User: The target is a DUF1330 domain-containing protein from Mesorhizobium.

Target sequence: MSKKGYWMVMLTVTDPEGYQRYRDAIGDAVSSFGGRYLVRGGQVTNPEGSEFDRQVVVEFDSYETALSCYRSPAYQTALQNRLAASTGHFAIVEGA

Starting binder: SKDYFADPEFKKLLDKLLDVVTDAASKMPDPKDILSFLEAVENFGSFKNLTKQQVIRILKSLIMFAEYLEIDSKEVAEELIKILKEMIDVVNQ

Predicted structure:
Amino acid sequence: MSKKGYWMVMLTVTDPEGYQRYRDAIGDAVSSFGGRYLVRGGQVTNPEGSEFDRQVVVEFDSYETALSCYRSPAYQTALQNRLAASTGHFAIVEGA
Amino acid sequence: SKDYFADPEFKKLLDKLLDVVTDAASKMPDPKDILSFLEAVENFGSFKNLTKQQVIRILKSLIMFAEYLEIDSKEVAEELIKILKEMIDVVNQ
């Protein structure tokens, strides 16, 4: 009926302790916006040469909800730990 | 790799950013969100060994956070965004 929203992430952790601080801090924010992890660092094969070894997909009820979670003060405060502890790409995408 | 926090021009802008945030927080009836922004800026200043790309990504995320603060004060948010953009310009010199 309504299209879902997604966080789509491909990254490499460069500072495991910093990344863990991010993970510890965002759980309540993601949960409070109804985010559901569909992929969370599972086994990966990169057949076209990507070096990113951790993928995350979070599903939200809508694109706007996914965007609002990302923009929330709680997420934004914690986000700096991820940006300082990893390299990669983060996209907010509307589903089909 | 360059320590952008030791760059005098960058440090001056960071100090200006902190001053604007602190002043705004003292004047707001509900300073929760601006204080969260202050915490984010302080955390940014504490990181070591950031690459140029990481610094720019963090500054861009702070711009998005500052845009959220338009709810509390458009004038404050616009001033914060201006300073953050100047900081990106310094990094890209």

Reply: All structures and changes in binding described here are computed predictions, unconfirmed by measurement.

User: What does R57F/F65R do to the binder?

Reply: Both sit on helix 3. Arg57 rests on target Leu83, near the like-charged target Arg82, and Phe65 lies against target Pro73 and Gln76. The modelled interaction gets much weaker, and no reliable complex emerges. Putting a charge into a packed aromatic site may be costly, but either substitution could be responsible.

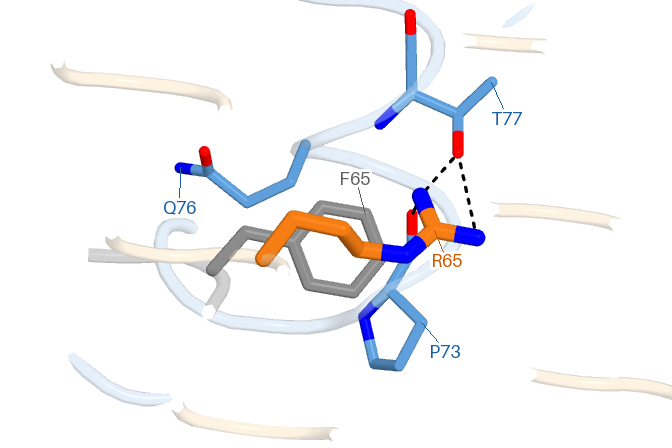
F65R beside target Pro73, Gln76 and Thr77, with the old side chain gray, the new one orange and target residues blue. Dashes in these pictures mark polar contacts in a single prediction; the discussion ignores those that don't recur across predictions.

User: What about D33F/F47Q?

Reply: Asp33, on binder helix 2, grazes target Pro73, while Phe47, in a binder loop, covers target Gln80 and Ala84. This variant weakens the modelled interaction. Phe33 settles on Pro73, and Gln47 keeps only Ala84. Binder Ser36 and Asn43 gain hydrogen bonds, so the contacts do not readily explain the decline.

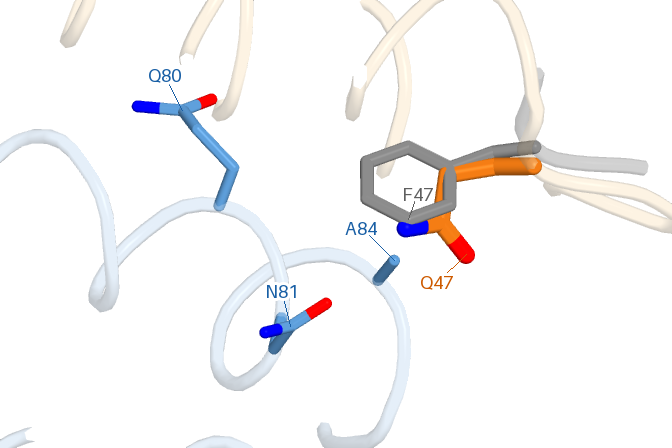
F47Q with target Gln80, Asn81 and Ala84.

User: And D33E/F44V/Q54L?

Reply: Besides Asp33 near target Pro73, this changes Phe44 on helix 2, whose backbone hydrogen-bonds to target Gln80, and Gln54 on helix 3, which bonds to the backbone of target Leu83 and Ala84. The modelled interaction gets weaker. All three new residues pack against those same partners, but the hydrogen bonds at 44 and 54 disappear. Leucine's side chain cannot bond to backbone, which plausibly contributes.

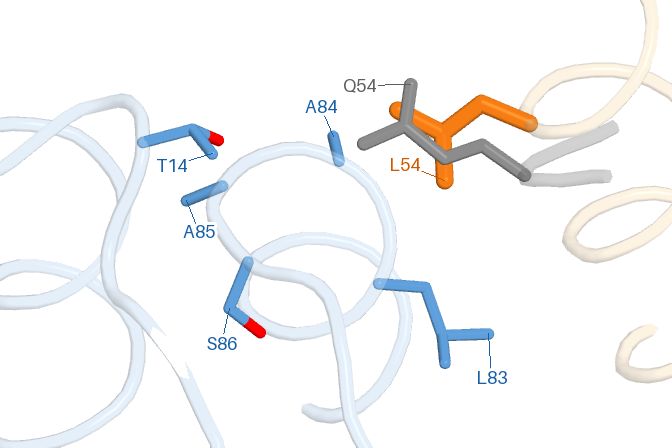
Q54L near target Leu83, Ala84 and Ser86.

User: How does R57N/S61L fare?

Reply: On binder helix 3, Arg57 leans on target Leu83, and Ser61 lightly meets target Gln76, Leu79 and Leu83. The result is a far weaker modelled interaction, with no dependable placement of the binder. Leucine may be too bulky for serine's space, though losing Arg57 could also matter.

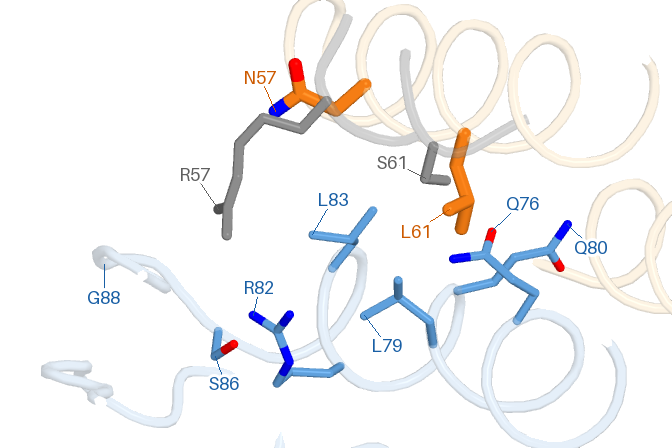
S61L and R57N among target Gln76, Leu79, Arg82 and Leu83.

User: What happens with L50Y/M64F?

Reply: Leu50, in the binder loop, contacts target Ala84, and Met64, on helix 3, contacts target Tyr70 and Arg71. The modelled interaction weakens sharply. The complex is too uncertain to read contacts from; a rigid ring might crowd its site, but the two effects cannot be separated here.

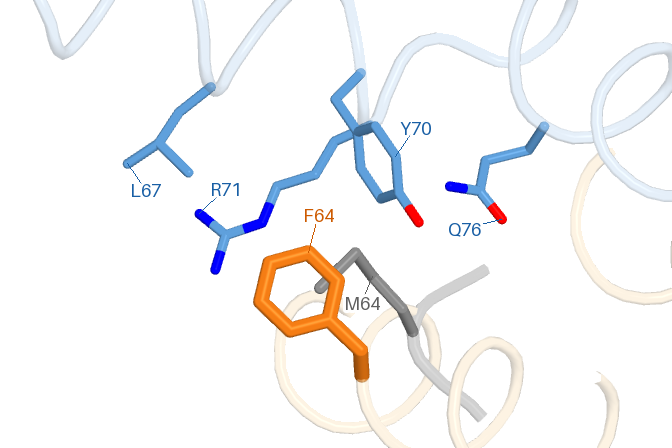
M64F beside target Leu67, Tyr70, Arg71 and Gln76.

User: What about Q54I/R57S?

Reply: Binder Gln54 bonds to the target backbone at Leu83 and Ala84, while binder Arg57 packs against that leucine. Here the modelled interaction gets weaker. Ile54 only brushes Leu83, Ser57 still rests on it, and binder Leu50 leaves Ala84. New hydrogen bonds form elsewhere, but apparently cannot make up for the looser hold on this end of the target helix.

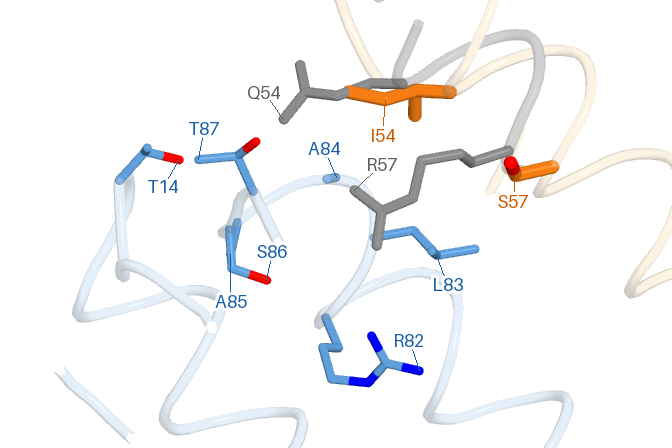
Q54I and R57S with target Arg82, Leu83, Ala84 and Ser86.

User: And K60Q/Y68Q?

Reply: On binder helix 3, Lys60 has no lasting target contact, and Tyr68 lies on target Pro73. The modelled interaction is essentially unchanged, so the starting sequence remains the working design. Gln60 stays free, while Gln68 turns to target Arg71 as binder Met64 loses it, perhaps an even trade.

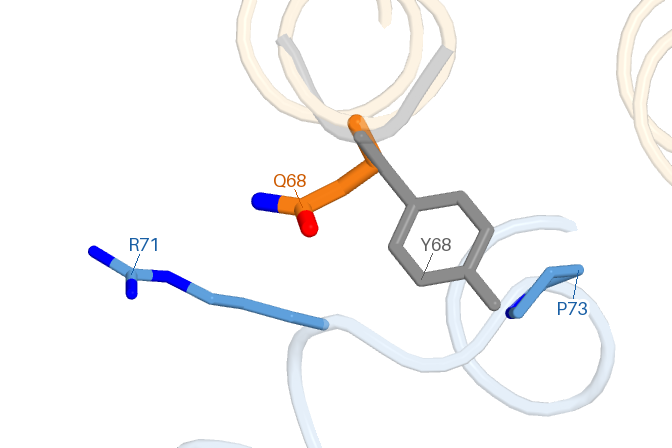
Y68Q beside target Arg71 and Pro73.

User: What does E39H/N43I do?

Reply: On binder helix 2, Glu39 rests against target Thr77, and Asn43 skims target Thr77 and Gln80. The modelled interaction gets stronger, and this becomes the working design. His39 keeps Thr77, while Ile43 and binder Ala40 pack against Gln80. Isoleucine probably suits the hydrocarbon stretch of that glutamine, although neither substitution is tested alone.

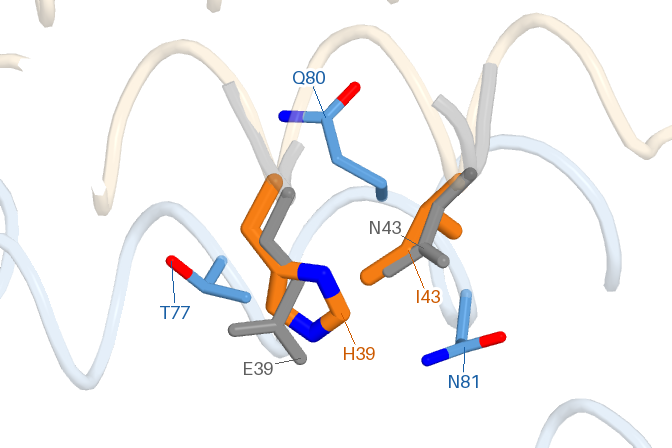
N43I and E39H with target Thr77, Gln80 and Asn81.

User: How does F47R/R57H compare with that?

Reply: Binder Phe47 now covers target Gln80, Asn81 and Ala84; binder Arg57 touches target Leu83 and bonds to the backbone of target Ser86. This pair makes the modelled interaction much weaker. Arg47 gains a salt bridge to target Asp15 and a hydrogen bond to Asn81, but approaches target Arg21. His57 merely grazes target Leu83 and Gly88. Repulsion and the lost backbone bond may outweigh the gains.

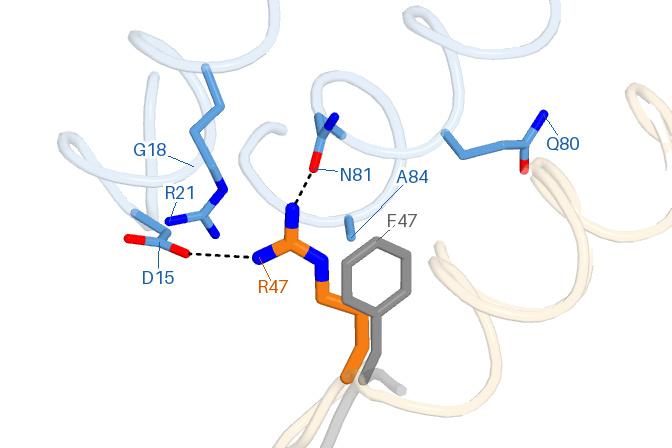
F47R among target Asp15, Arg21, Asn81 and Ala84.

User: What about H39A/F47Q?

Reply: Binder His39 sits on target Thr77, and binder Phe47 spans target Gln80, Asn81 and Ala84. The modelled interaction strengthens, and both substitutions are carried forward. Ala39 hardly reaches Thr77 and Gln47 touches only Ala84, so contacts do not explain the gain. F47Q also appears in the earlier setback with D33F, suggesting that its companion or its surroundings matter.

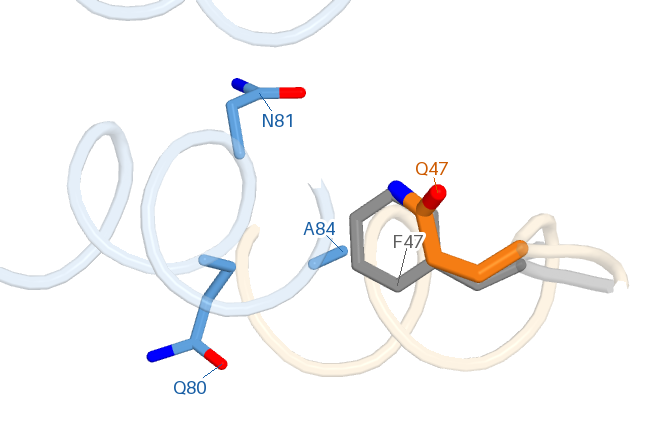
F47Q beside target Gln80, Asn81 and Ala84.

User: And Q54E/Y68E?

Reply: Binder Gln54 hydrogen-bonds to the backbone of target Ala84, and binder Tyr68 contacts target Pro73. A much weaker modelled interaction follows. Glu54 just brushes target Leu83, and Glu68 shifts to target Arg71. Glutamate has glutamine's shape but cannot donate a hydrogen bond to a backbone carbonyl, a likely part of the loss.

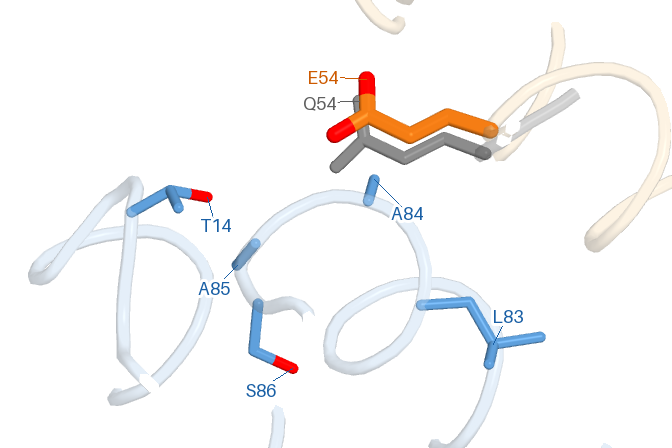
Q54E near target Leu83, Ala84 and Ser86.

User: What happens with L14Y/K60Q/Y68M?

Reply: Binder Leu14, on helix 1, and Lys60 make no persistent target contact, while Tyr68 rests on target Pro73. The modelled interaction gets stronger, and all three join the working design. Tyr14 and Gln60 stay off the interface, Met68 lies along target Arg71 and Gln76, and binder Ile43 reaches target Asn81. Flexible methionine may fit those long side chains well, though the other substitutions could help indirectly.

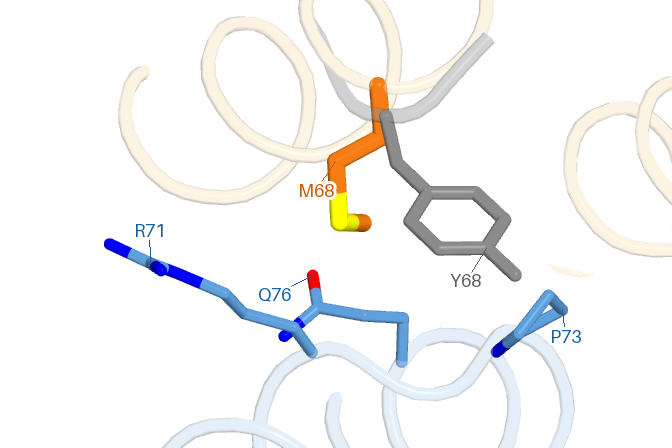
Y68M with target Arg71, Pro73 and Gln76.

User: How does F37H/I58Y/F65Y fare?

Reply: Phe37, on binder helix 2, skims target Thr77. On helix 3, Ile58 packs against target Leu83 and Ala84, and Phe65 against target Gln76. The modelled interaction becomes far weaker, leaving no trustworthy bound arrangement. Tyrosine may overfill position 58, or the added polarity may disturb the binder's own helix packing.

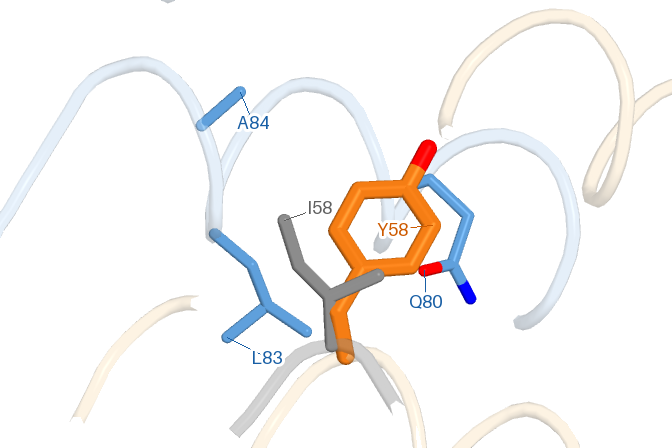
I58Y beside target Gln80, Leu83 and Ala84.

User: What about I43T/M64W?

Reply: Binder Ile43 spans target Thr77, Gln80 and Asn81, and binder Met64 touches target Tyr70. This variant greatly weakens the modelled interaction. Thr43 keeps only Gln80, Trp64 exchanges Tyr70 for target Arg71, and binder Asp33 leaves target Pro73. Threonine probably offers too little nonpolar surface, and tryptophan may be too large to sit against Tyr70.

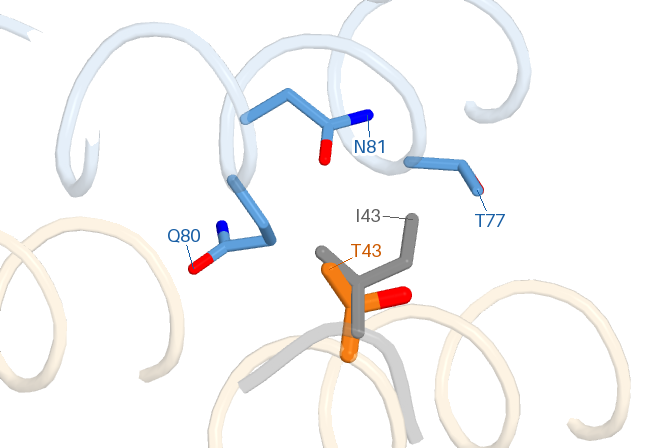
I43T with target Thr77, Gln80 and Asn81.

User: And L35P/M64F?

Reply: Leu35, on binder helix 2, has no stable target contact, while binder Met64 meets target Tyr70. The modelled interaction grows stronger, making this the working design. Pro35 stays clear of the target, Phe64 engages both Tyr70 and target Arg71, and binder Arg57 gains a bond to the backbone of target Gly88. A phenyl ring plausibly suits this patch, although proline could contribute by reshaping helix 2. The earlier L50Y/M64F result may therefore reflect Tyr50 or the different background.

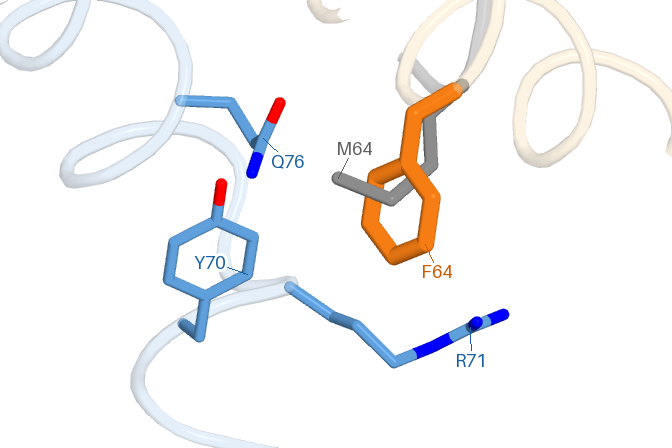
M64F beside target Tyr70, Arg71 and Gln76.

User: What does F65H/M68W do?

Reply: Binder Phe65 lies on target Gln76, and binder Met68 on target Arg71 and Gln76. The modelled interaction gets weaker. His65 keeps Gln76 and adds a hydrogen bond to it, while Trp68 retains only Arg71. The new bond may not repay the reduced nonpolar cover around Gln76.

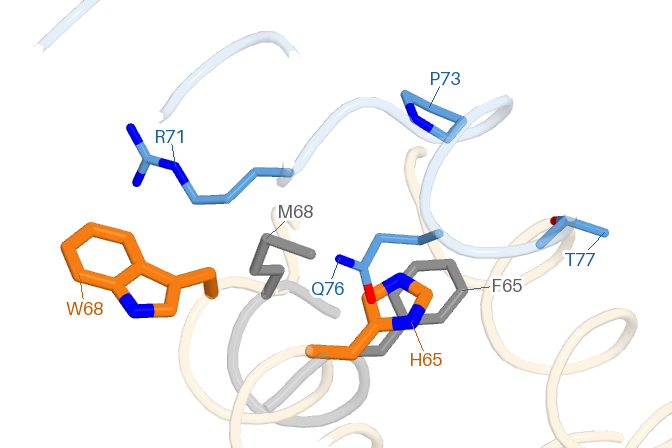
F65H and M68W with target Arg71, Pro73, Gln76 and Thr77.

User: Which design is best overall?

Reply: It is the working design carrying L14Y/L35P/E39A/N43I/F47Q/K60Q/M64F/Y68M. Its modelled interaction is much stronger than that of the starting binder, and its interface is predicted with confidence.

Final sequence: SKDYFADPEFKKLYDKLLDVVTDAASKMPDPKDIPSFLAAVEIFGSQKNLTKQQVIRILQSLIFFAEMLEIDSKEVAEELIKILKEMIDVVNQ

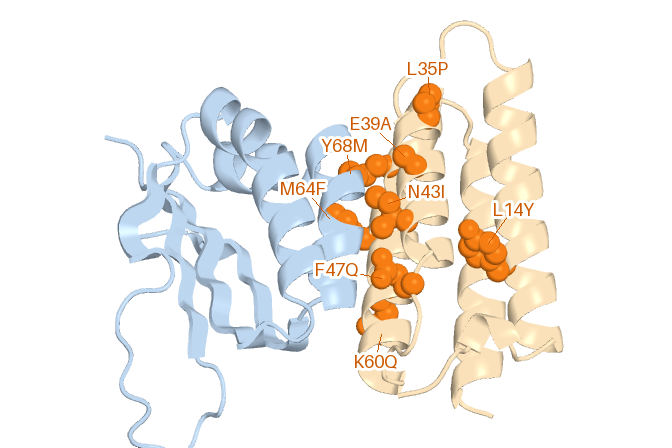
The whole final complex, with the target pale blue, the binder pale orange and side chains that differ from the start as orange spheres.

User: What does this target want from a binder?

Reply: The predictions favor nonpolar packing along the target's helical surface from Tyr70 to Ala84, with hydrogen bonds to the backbone at its end. Because the substitutions come in groups, the preferences at single positions are inferences.

On binder helix 3, they favor a phenyl ring at 64 against target Tyr70 and Arg71, phenylalanine at 65 and flexible methionine at 68 around target Gln76, and an aliphatic residue at 58 on target Leu83 and Ala84. Target Gln80 is surrounded by binder Ala40, Ile43 and Leu62, with a hydrogen bond from the small Ser61. Binder Asp33 and Ser36 meet target Pro73, and binder Gln47 and Leu50 cover target Ala84.

Binder positions 54 and 57 appear to need long hydrogen-bond donors: Gln54 reaches the target backbone at Ala84 and Ser86, and Arg57 reaches it at Ser86 and Gly88. Every variant replacing either has a weaker modelled interaction, even though Arg57 sits near target Arg82.

The predictions argue against removing those donors and, less certainly, against extra bulk at binder positions 50, 58 and 61, tryptophan at 64 or 68, more polar residues at 43 or 65, and a positive charge at 47 near target Arg21.